The binder covered one face of a helix in the nucleotide-binding protein Anae109_0095 from Anaeromyxobacter. This surface mixed charged and greasy side chains and ran between a loop bearing a phenylalanine and a leucine-rich stretch of loop and strand. All structures and outcomes described here were computed, and none was measured in an experiment.

Target sequence: MPSFDVVSELNLMEVENAFNQARKEILQRFDFKGTSTDLERDKDENVVVKAGSEGRAEAALQVLMEKLAKRGVPLEGLDPQKLEPASGGSVRQLVKLKRGLKQEDAKRIVALMKESGLKVQAAIQGEAVRISGKKKDDLQAAMQAIRTGGLGVPLQFQNFRE

Starting binder: EEEEEEEERYRRREEFYDRYFERYRRHFRAFMEEFRKLKEEGADSESFQELIAGYREQHRKFRERFEREFERMEEKMRQ

The two are predicted to dock like this:
Amino acid sequence: MPSFDVVSELNLMEVENAFNQARKEILQRFDFKGTSTDLERDKDENVVVKAGSEGRAEAALQVLMEKLAKRGVPLEGLDPQKLEPASGGSVRQLVKLKRGLKQEDAKRIVALMKESGLKVQAAIQGEAVRISGKKKDDLQAAMQAIRTGGLGVPLQFQNFRE
Amino acid sequence: EEEEEEEERYRRREEFYDRYFERYRRHFRAFMEEFRKLKEEGADSESFQELIAGYREQHRKFRERFEREFERMEEKMRQ
């Protein structure tokens, strides 16, 4: 039976490359020199912005977003948290990089398929949702419905089977 | 006396950066508000790409003006 998987993947190699390019620019750019502005990775592979001021933190985030976009990393998965005060009057900001479908997202995809009236079945399989059906036209319509369904995470359709 | 001149130059640079980054913040926050709206609407990737492309071009021009203004300020301080 024809099927495909819905996933939310992040190209971690391109993310690392963009992070390194952003960090290099921040450490070299004159308007950041002599400040406490830097980017770090945490143990969950998020980005942490550190800066001496809110304005510099926002400028650093903008550099990161530019490098991510330039490398083709979808920014809809980027989730900057609120700026928090840190020692010495500095600020820090956690920037999450969402990957994988959460249970909420997976359940919303299943609900979208039921609401669509399309002759397809949706099954949650780990961090993916498998969509299957007898007709390829139904699968094409299902993909379109999922793309426009308001999930707010980057989506890819893969593992096409017959 | 020399120390006071260096402190004043440092202070003027920081004031220039604060004015620049305040203007920068307004543009960036407007972009982030639009970004947030697209996420809430569940917009497709093309909509995000268009938003980002527009922001990059607008911001490139703004940053180039800042760099010229900064160089002028630095040149005056060397006289």

The binder laid two helices, joined by a short loop, across this surface. Each round was compared with the reference, the best design up to that point.

Round 1 made Y24H/E74D. The binder's Tyr24 had rested against target Ala59 and Gln62, hydrogen bonding to the latter, while Glu74 had no lasting contact. Predicted affinity was much higher, and this became the reference. His24 kept Ala59 and the hydrogen bond, and binder Tyr20 gained contact with target Phe30. The smaller polar ring may have seated the helix better, though its effect was not separated from that of Asp74, which stayed off the interface.

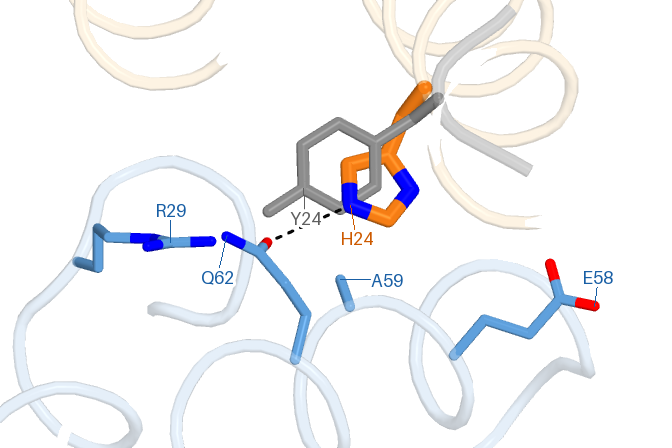
Y24H near target Arg29, Glu58, Ala59 and Gln62, with the old side chain gray, the new one orange and target residues blue. These views use one predicted model apiece and draw its polar contacts as dashes; the text counts only contacts that most of the models share.

Round 2 tried G42S in the binder's loop, where the glycine had only grazed target Gly150. The change was predicted to be strongly deleterious. Serine brushed target Gly152 instead, and the binder's distant Tyr20 lost its hold on target Phe30 and Asp31. Glycine allows backbone angles that serine disfavors, so the loop may have needed it to position the helices.

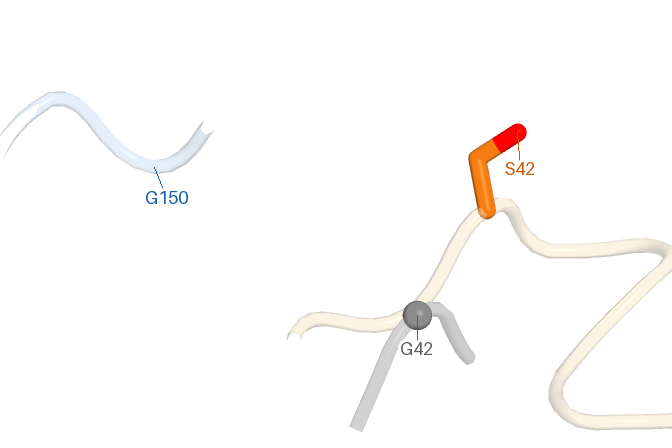
G42S beside target Gly150.

Round 3 combined Y20Q/F28I/F48H. In the binder, Tyr20 had lain against target Phe30 and Asp31 and hydrogen bonded to Asp31, Phe28 had covered Glu58, Leu61 and Gln62, and Phe48 had touched Glu76. Predicted affinity was far lower, and the variant could not be placed reliably on the target. Replacing large rings all along the interface probably removed too much packing, but no single change could be blamed.

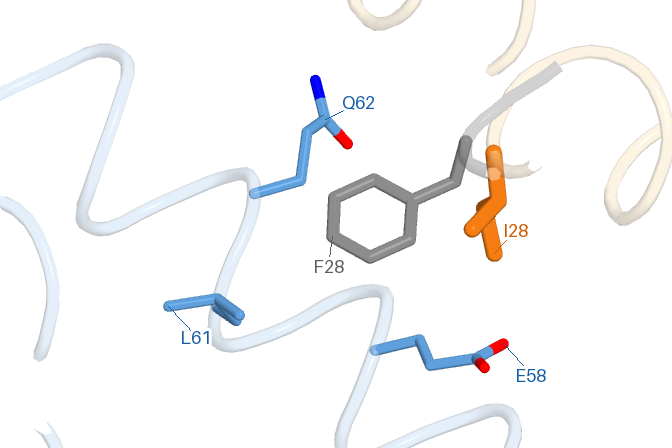
F28I with target Glu58, Leu61 and Gln62, the variant overlaid on the earlier design's pose.

In round 4, I52V shortened a side chain on the binder's second helix that had contacted target Ala69 and Leu75. This was predicted to be beneficial and was carried forward. Val52 kept Ala69 and now met Glu66. Losing one carbon while staying hydrophobic perhaps let the helix settle more comfortably against the target.

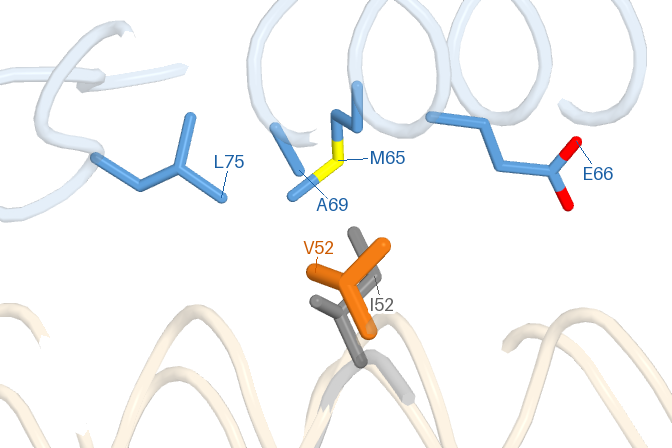
I52V among target Met65, Glu66, Ala69 and Leu75.

Round 5 paired F35H/R63I. Binder Phe35 had nestled against target Met65, Leu75 and Leu78, and Arg63 had touched Phe30 and the similarly charged Arg29. The pair was predicted to be harmful. Ile63 retained both neighbors, but His35 kept only Leu75, the binder moved, and its Phe28 left target Glu58 and Leu61. A polar ring in a greasy patch seemed the likelier cause.

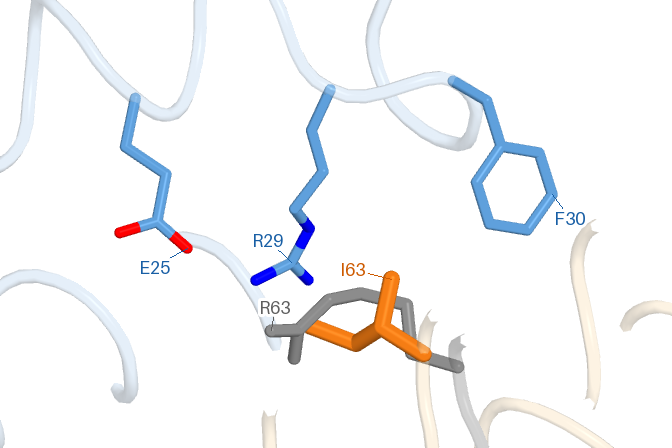
R63I near target Glu25, Arg29 and Phe30.

Next, round 6 introduced Y20A/F21Y/D44G. Binder Tyr20 had held target Phe30 and Asp31, Phe21 had sat against Asp31, Gly55 and Arg56, and Asp44 had just reached Glu76. Predicted affinity fell steeply. The binder shifted, Ala20 and Gly44 made no persistent contact, and Tyr21 merely skimmed Ala59 and Gln62. Losing the neighboring aromatic contacts around target Asp31 plausibly loosened that end of the interface.

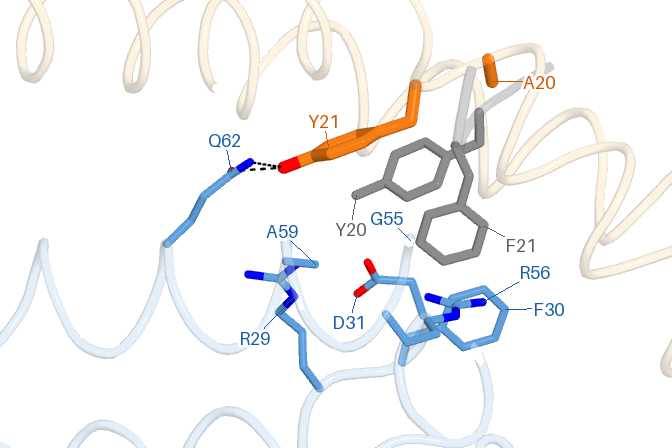
F21Y and Y20A with target Arg29, Phe30, Asp31, Gly55, Arg56, Ala59 and Gln62.

Round 7 tested Y20F/F35H, altering the binder's tyrosine at target Phe30 and Asp31 and its phenylalanine at Met65, Leu75 and Leu78. The combination was predicted to be severely deleterious, and no dependable binding arrangement emerged. F35H had done less damage alongside R63I, which hinted that the Tyr20 hydroxyl, bonded to Asp31, mattered too. The differing partner changes left that uncertain.

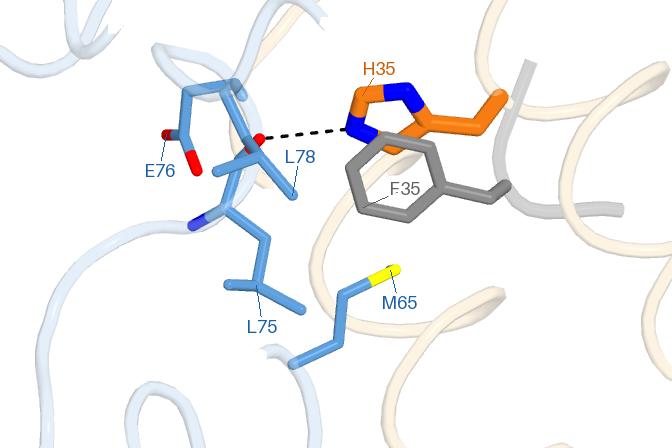
F35H with target Met65, Leu75, Glu76 and Leu78.

Round 8 brought R56G/R63I/E67Q to the second helix. The binder's Arg56 had leaned on target Glu66, Arg63 had lain by Arg29 and Phe30, and Glu67 had touched Phe30. The set was predicted to be helpful and became the reference. Gly56 hardly reached Glu66, Ile63 rested on Arg29, and Gln67 stayed on Phe30. Binder Tyr17 gained contact with Phe30, and His27 took over from His24 in hydrogen bonding to target Gln62. Relieving the repulsion with Arg29 may have contributed, although none of these changes was tested alone.

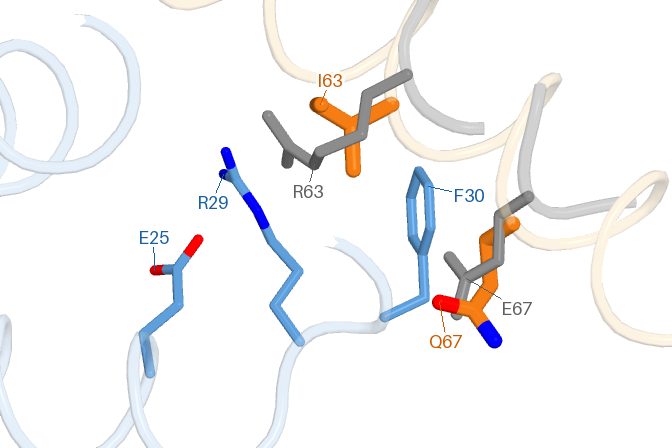
R63I and E67Q near target Glu25, Arg29 and Phe30.

In round 9 came F16V/H27Y/F28Y. Binder Phe16 had contacted target Phe30, His27 had bonded to Gln62, and Phe28 had spanned Glu58, Leu61 and Gln62. Predicted affinity was lower. Val16 and Tyr27 made no lasting contact, while Tyr28 kept Glu58 and Leu61 but not Gln62. New salt bridges from binder Arg25 to target Glu54 and Glu58 apparently did not make up for the weaker grip on Phe30 and Gln62.

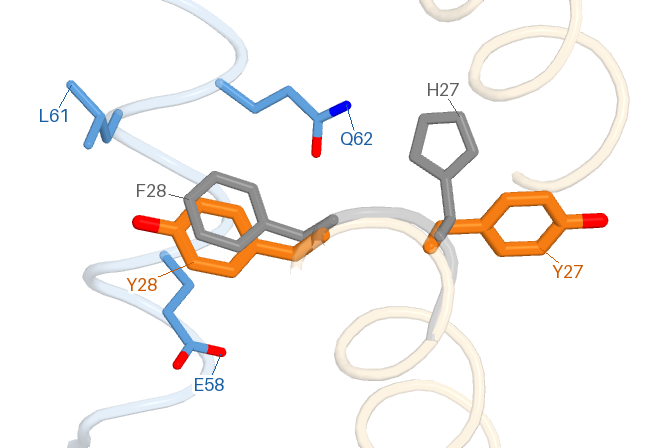
F28Y and H27Y beside target Glu58, Leu61 and Gln62.

Round 10 made the single change I63W, where the binder's isoleucine had rested on target Arg29. It was predicted to be very harmful. Trp63 reached Arg29, Phe30 and Asp31, but binder Phe16 and Tyr20 came off Phe30, and Tyr17 lost its hydrogen bond to that residue's backbone. The bulky indole seemed to have gained its contacts by displacing better ones.

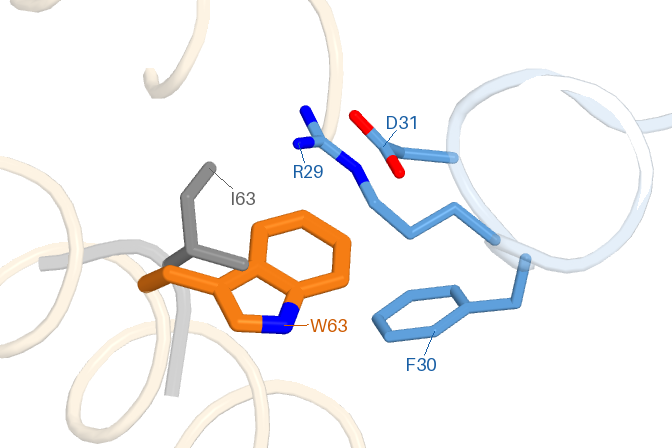
I63W with target Arg29, Phe30 and Asp31.

Round 11 tried F21M/F31H/F70T. Binder Phe21 had touched target Asp31, Gly55 and Arg56, Phe31 had covered Gln62 and Met65, and Phe70 had met Phe30. Together the changes were predicted to be deleterious. Met21 kept only Arg56, and His31 made just glancing contact. Thr70 still reached Phe30, but binder Phe16 and Tyr17 no longer did. The loss of broad hydrophobic rings was a plausible explanation, with individual shares unknown.

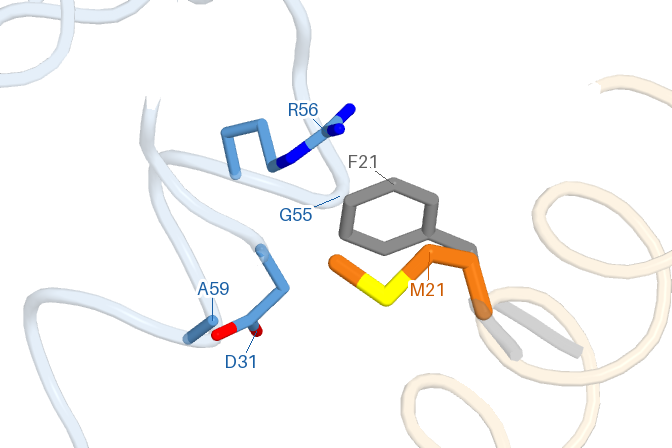
F21M near target Asp31, Gly55, Arg56 and Ala59.

Round 12 applied F70L alone to a binder ring that had lain against target Phe30. The change was predicted to be neutral and was not kept. Leu70 maintained the contact, while binder Phe66 lost it and Arg25 paired with target Glu58. An aliphatic side chain apparently served about as well as a ring here.

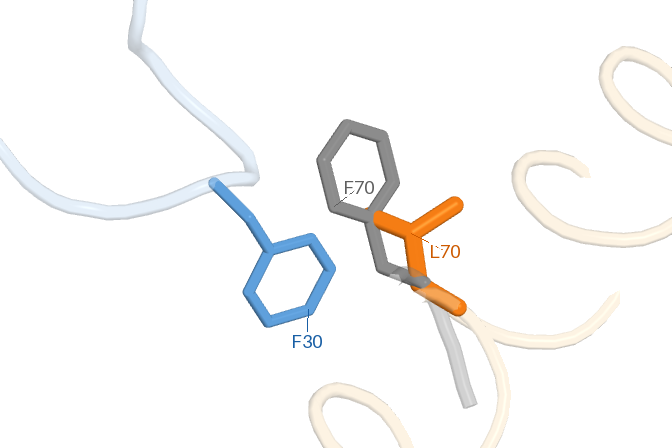
F70L beside target Phe30.

Round 13 combined H24M/G56R/I63E. The binder's His24 had sat on target Ala59, Gly56 had grazed Glu66, and Ile63 had contacted Arg29. Predicted affinity was much lower. Arg56 formed a salt bridge with Glu66 and touched Ala69, but Met24 only brushed Gln62, and Glu63 found no steady partner despite a charge complementary to Arg29. The binder shifted and its Phe16, Tyr17 and Tyr20 lost contacts with target Phe30, which probably outweighed the new ion pair.

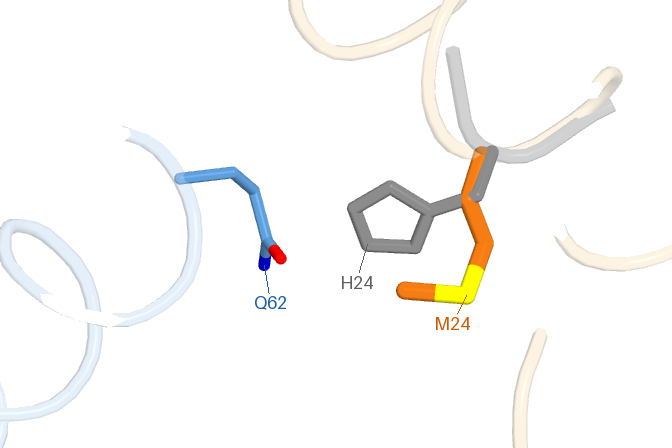
H24M near target Gln62, with the old binder overlaid on the new pose.

In round 14, F28Y/F70Y added hydroxyls to the binder's Phe28, which had covered target Glu58, Leu61 and Gln62, and Phe70, which had touched Phe30. The pair was predicted to be harmless but no improvement, so the reference stood. Both tyrosines kept those contacts, and binder Arg25 bridged to target Glu54 and Glu58. Both sites seemed to have room for a hydroxyl, pointing to F16V or H27Y as the trouble in round 9.

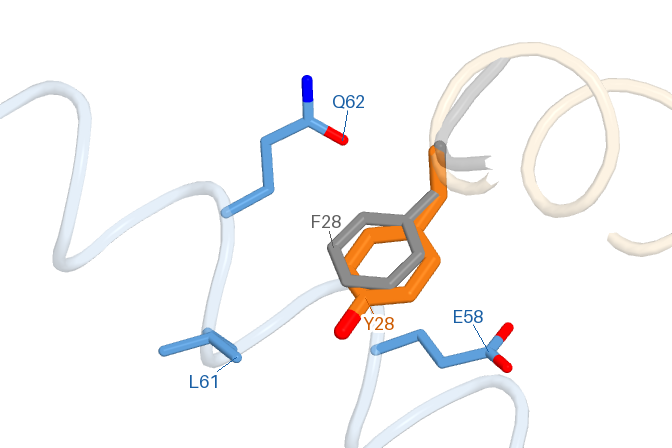
F28Y with target Glu58, Leu61 and Gln62.

Round 15 tested Y20W/F28I/F35Y. Binder Tyr20 had engaged target Phe30 and Asp31, Phe28 had lain over Glu58, Leu61 and Gln62, and Phe35 had contacted Met65 and Leu78. The set was predicted to be strongly deleterious. Trp20 had no stable contact, Ile28 traded Leu61 for Ala59, and Tyr35 kept Met65 while hydrogen bonding to the backbone of Leu75 and Leu78. Binder Phe16, His24 and His27 also lost contacts. The loss of Tyr20 was again a suspect, though never isolated.

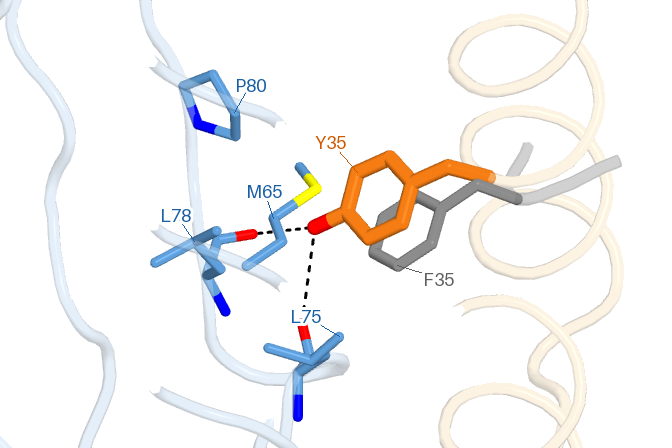
F35Y among target Met65, Leu75, Leu78 and Pro80.

The best design was that of round 8, carrying Y24H/I52V/R56G/R63I/E67Q/E74D. Its interface was modelled with confidence, and its predicted affinity was much higher than that of the starting binder.

Final binder: EEEEEEEERYRRREEFYDRYFERHRRHFRAFMEEFRKLKEEGADSESFQELVAGYGEQHRKFIERFQREFERMDEKMRQ

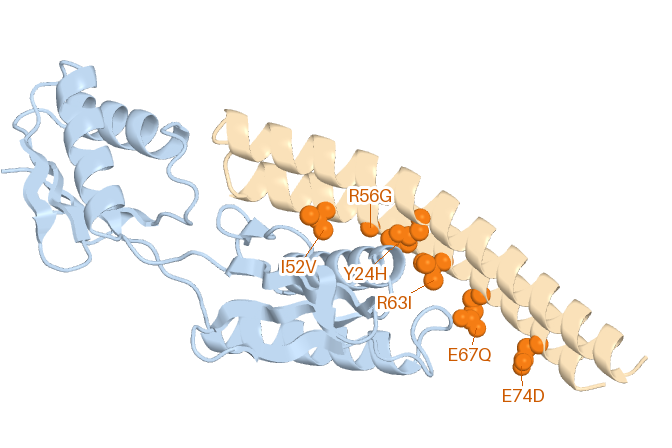
The whole final complex, with the target pale blue, the binder pale orange and the side chains that differ from the start as orange spheres.

The predictions favored a binder that surrounded target Phe30 with rings, from Phe16, Tyr17 and Tyr20 on one helix and Phe66 and Phe70 on the other. Tyr20 also hydrogen bonded to target Asp31, and every variant lacking it fared much worse, albeit always with other changes. Position 70 accepted leucine or tyrosine.

Along the target helix, they favored binder Phe21 near Gly55 and Arg56, compact histidines at 24 and 27 by Ala59 and Gln62, and phenylalanine or tyrosine at 28 over Leu61. Target Met65 and the nearby leucines suited hydrophobic partners, with rings at binder positions 31, 35 and 48 and a small valine at 52. The best design also paired binder Lys39 with the target backbone at Glu76 and Leu78, and had an uncharged, medium-sized Ile63 beside target Arg29.

The clearest things to avoid were serine in place of the binder's Gly42 and tryptophan at 63. More tentatively, the predictions disfavored polar replacements for the interface phenylalanines, and added salt bridges did not compensate for lost packing around target Phe30.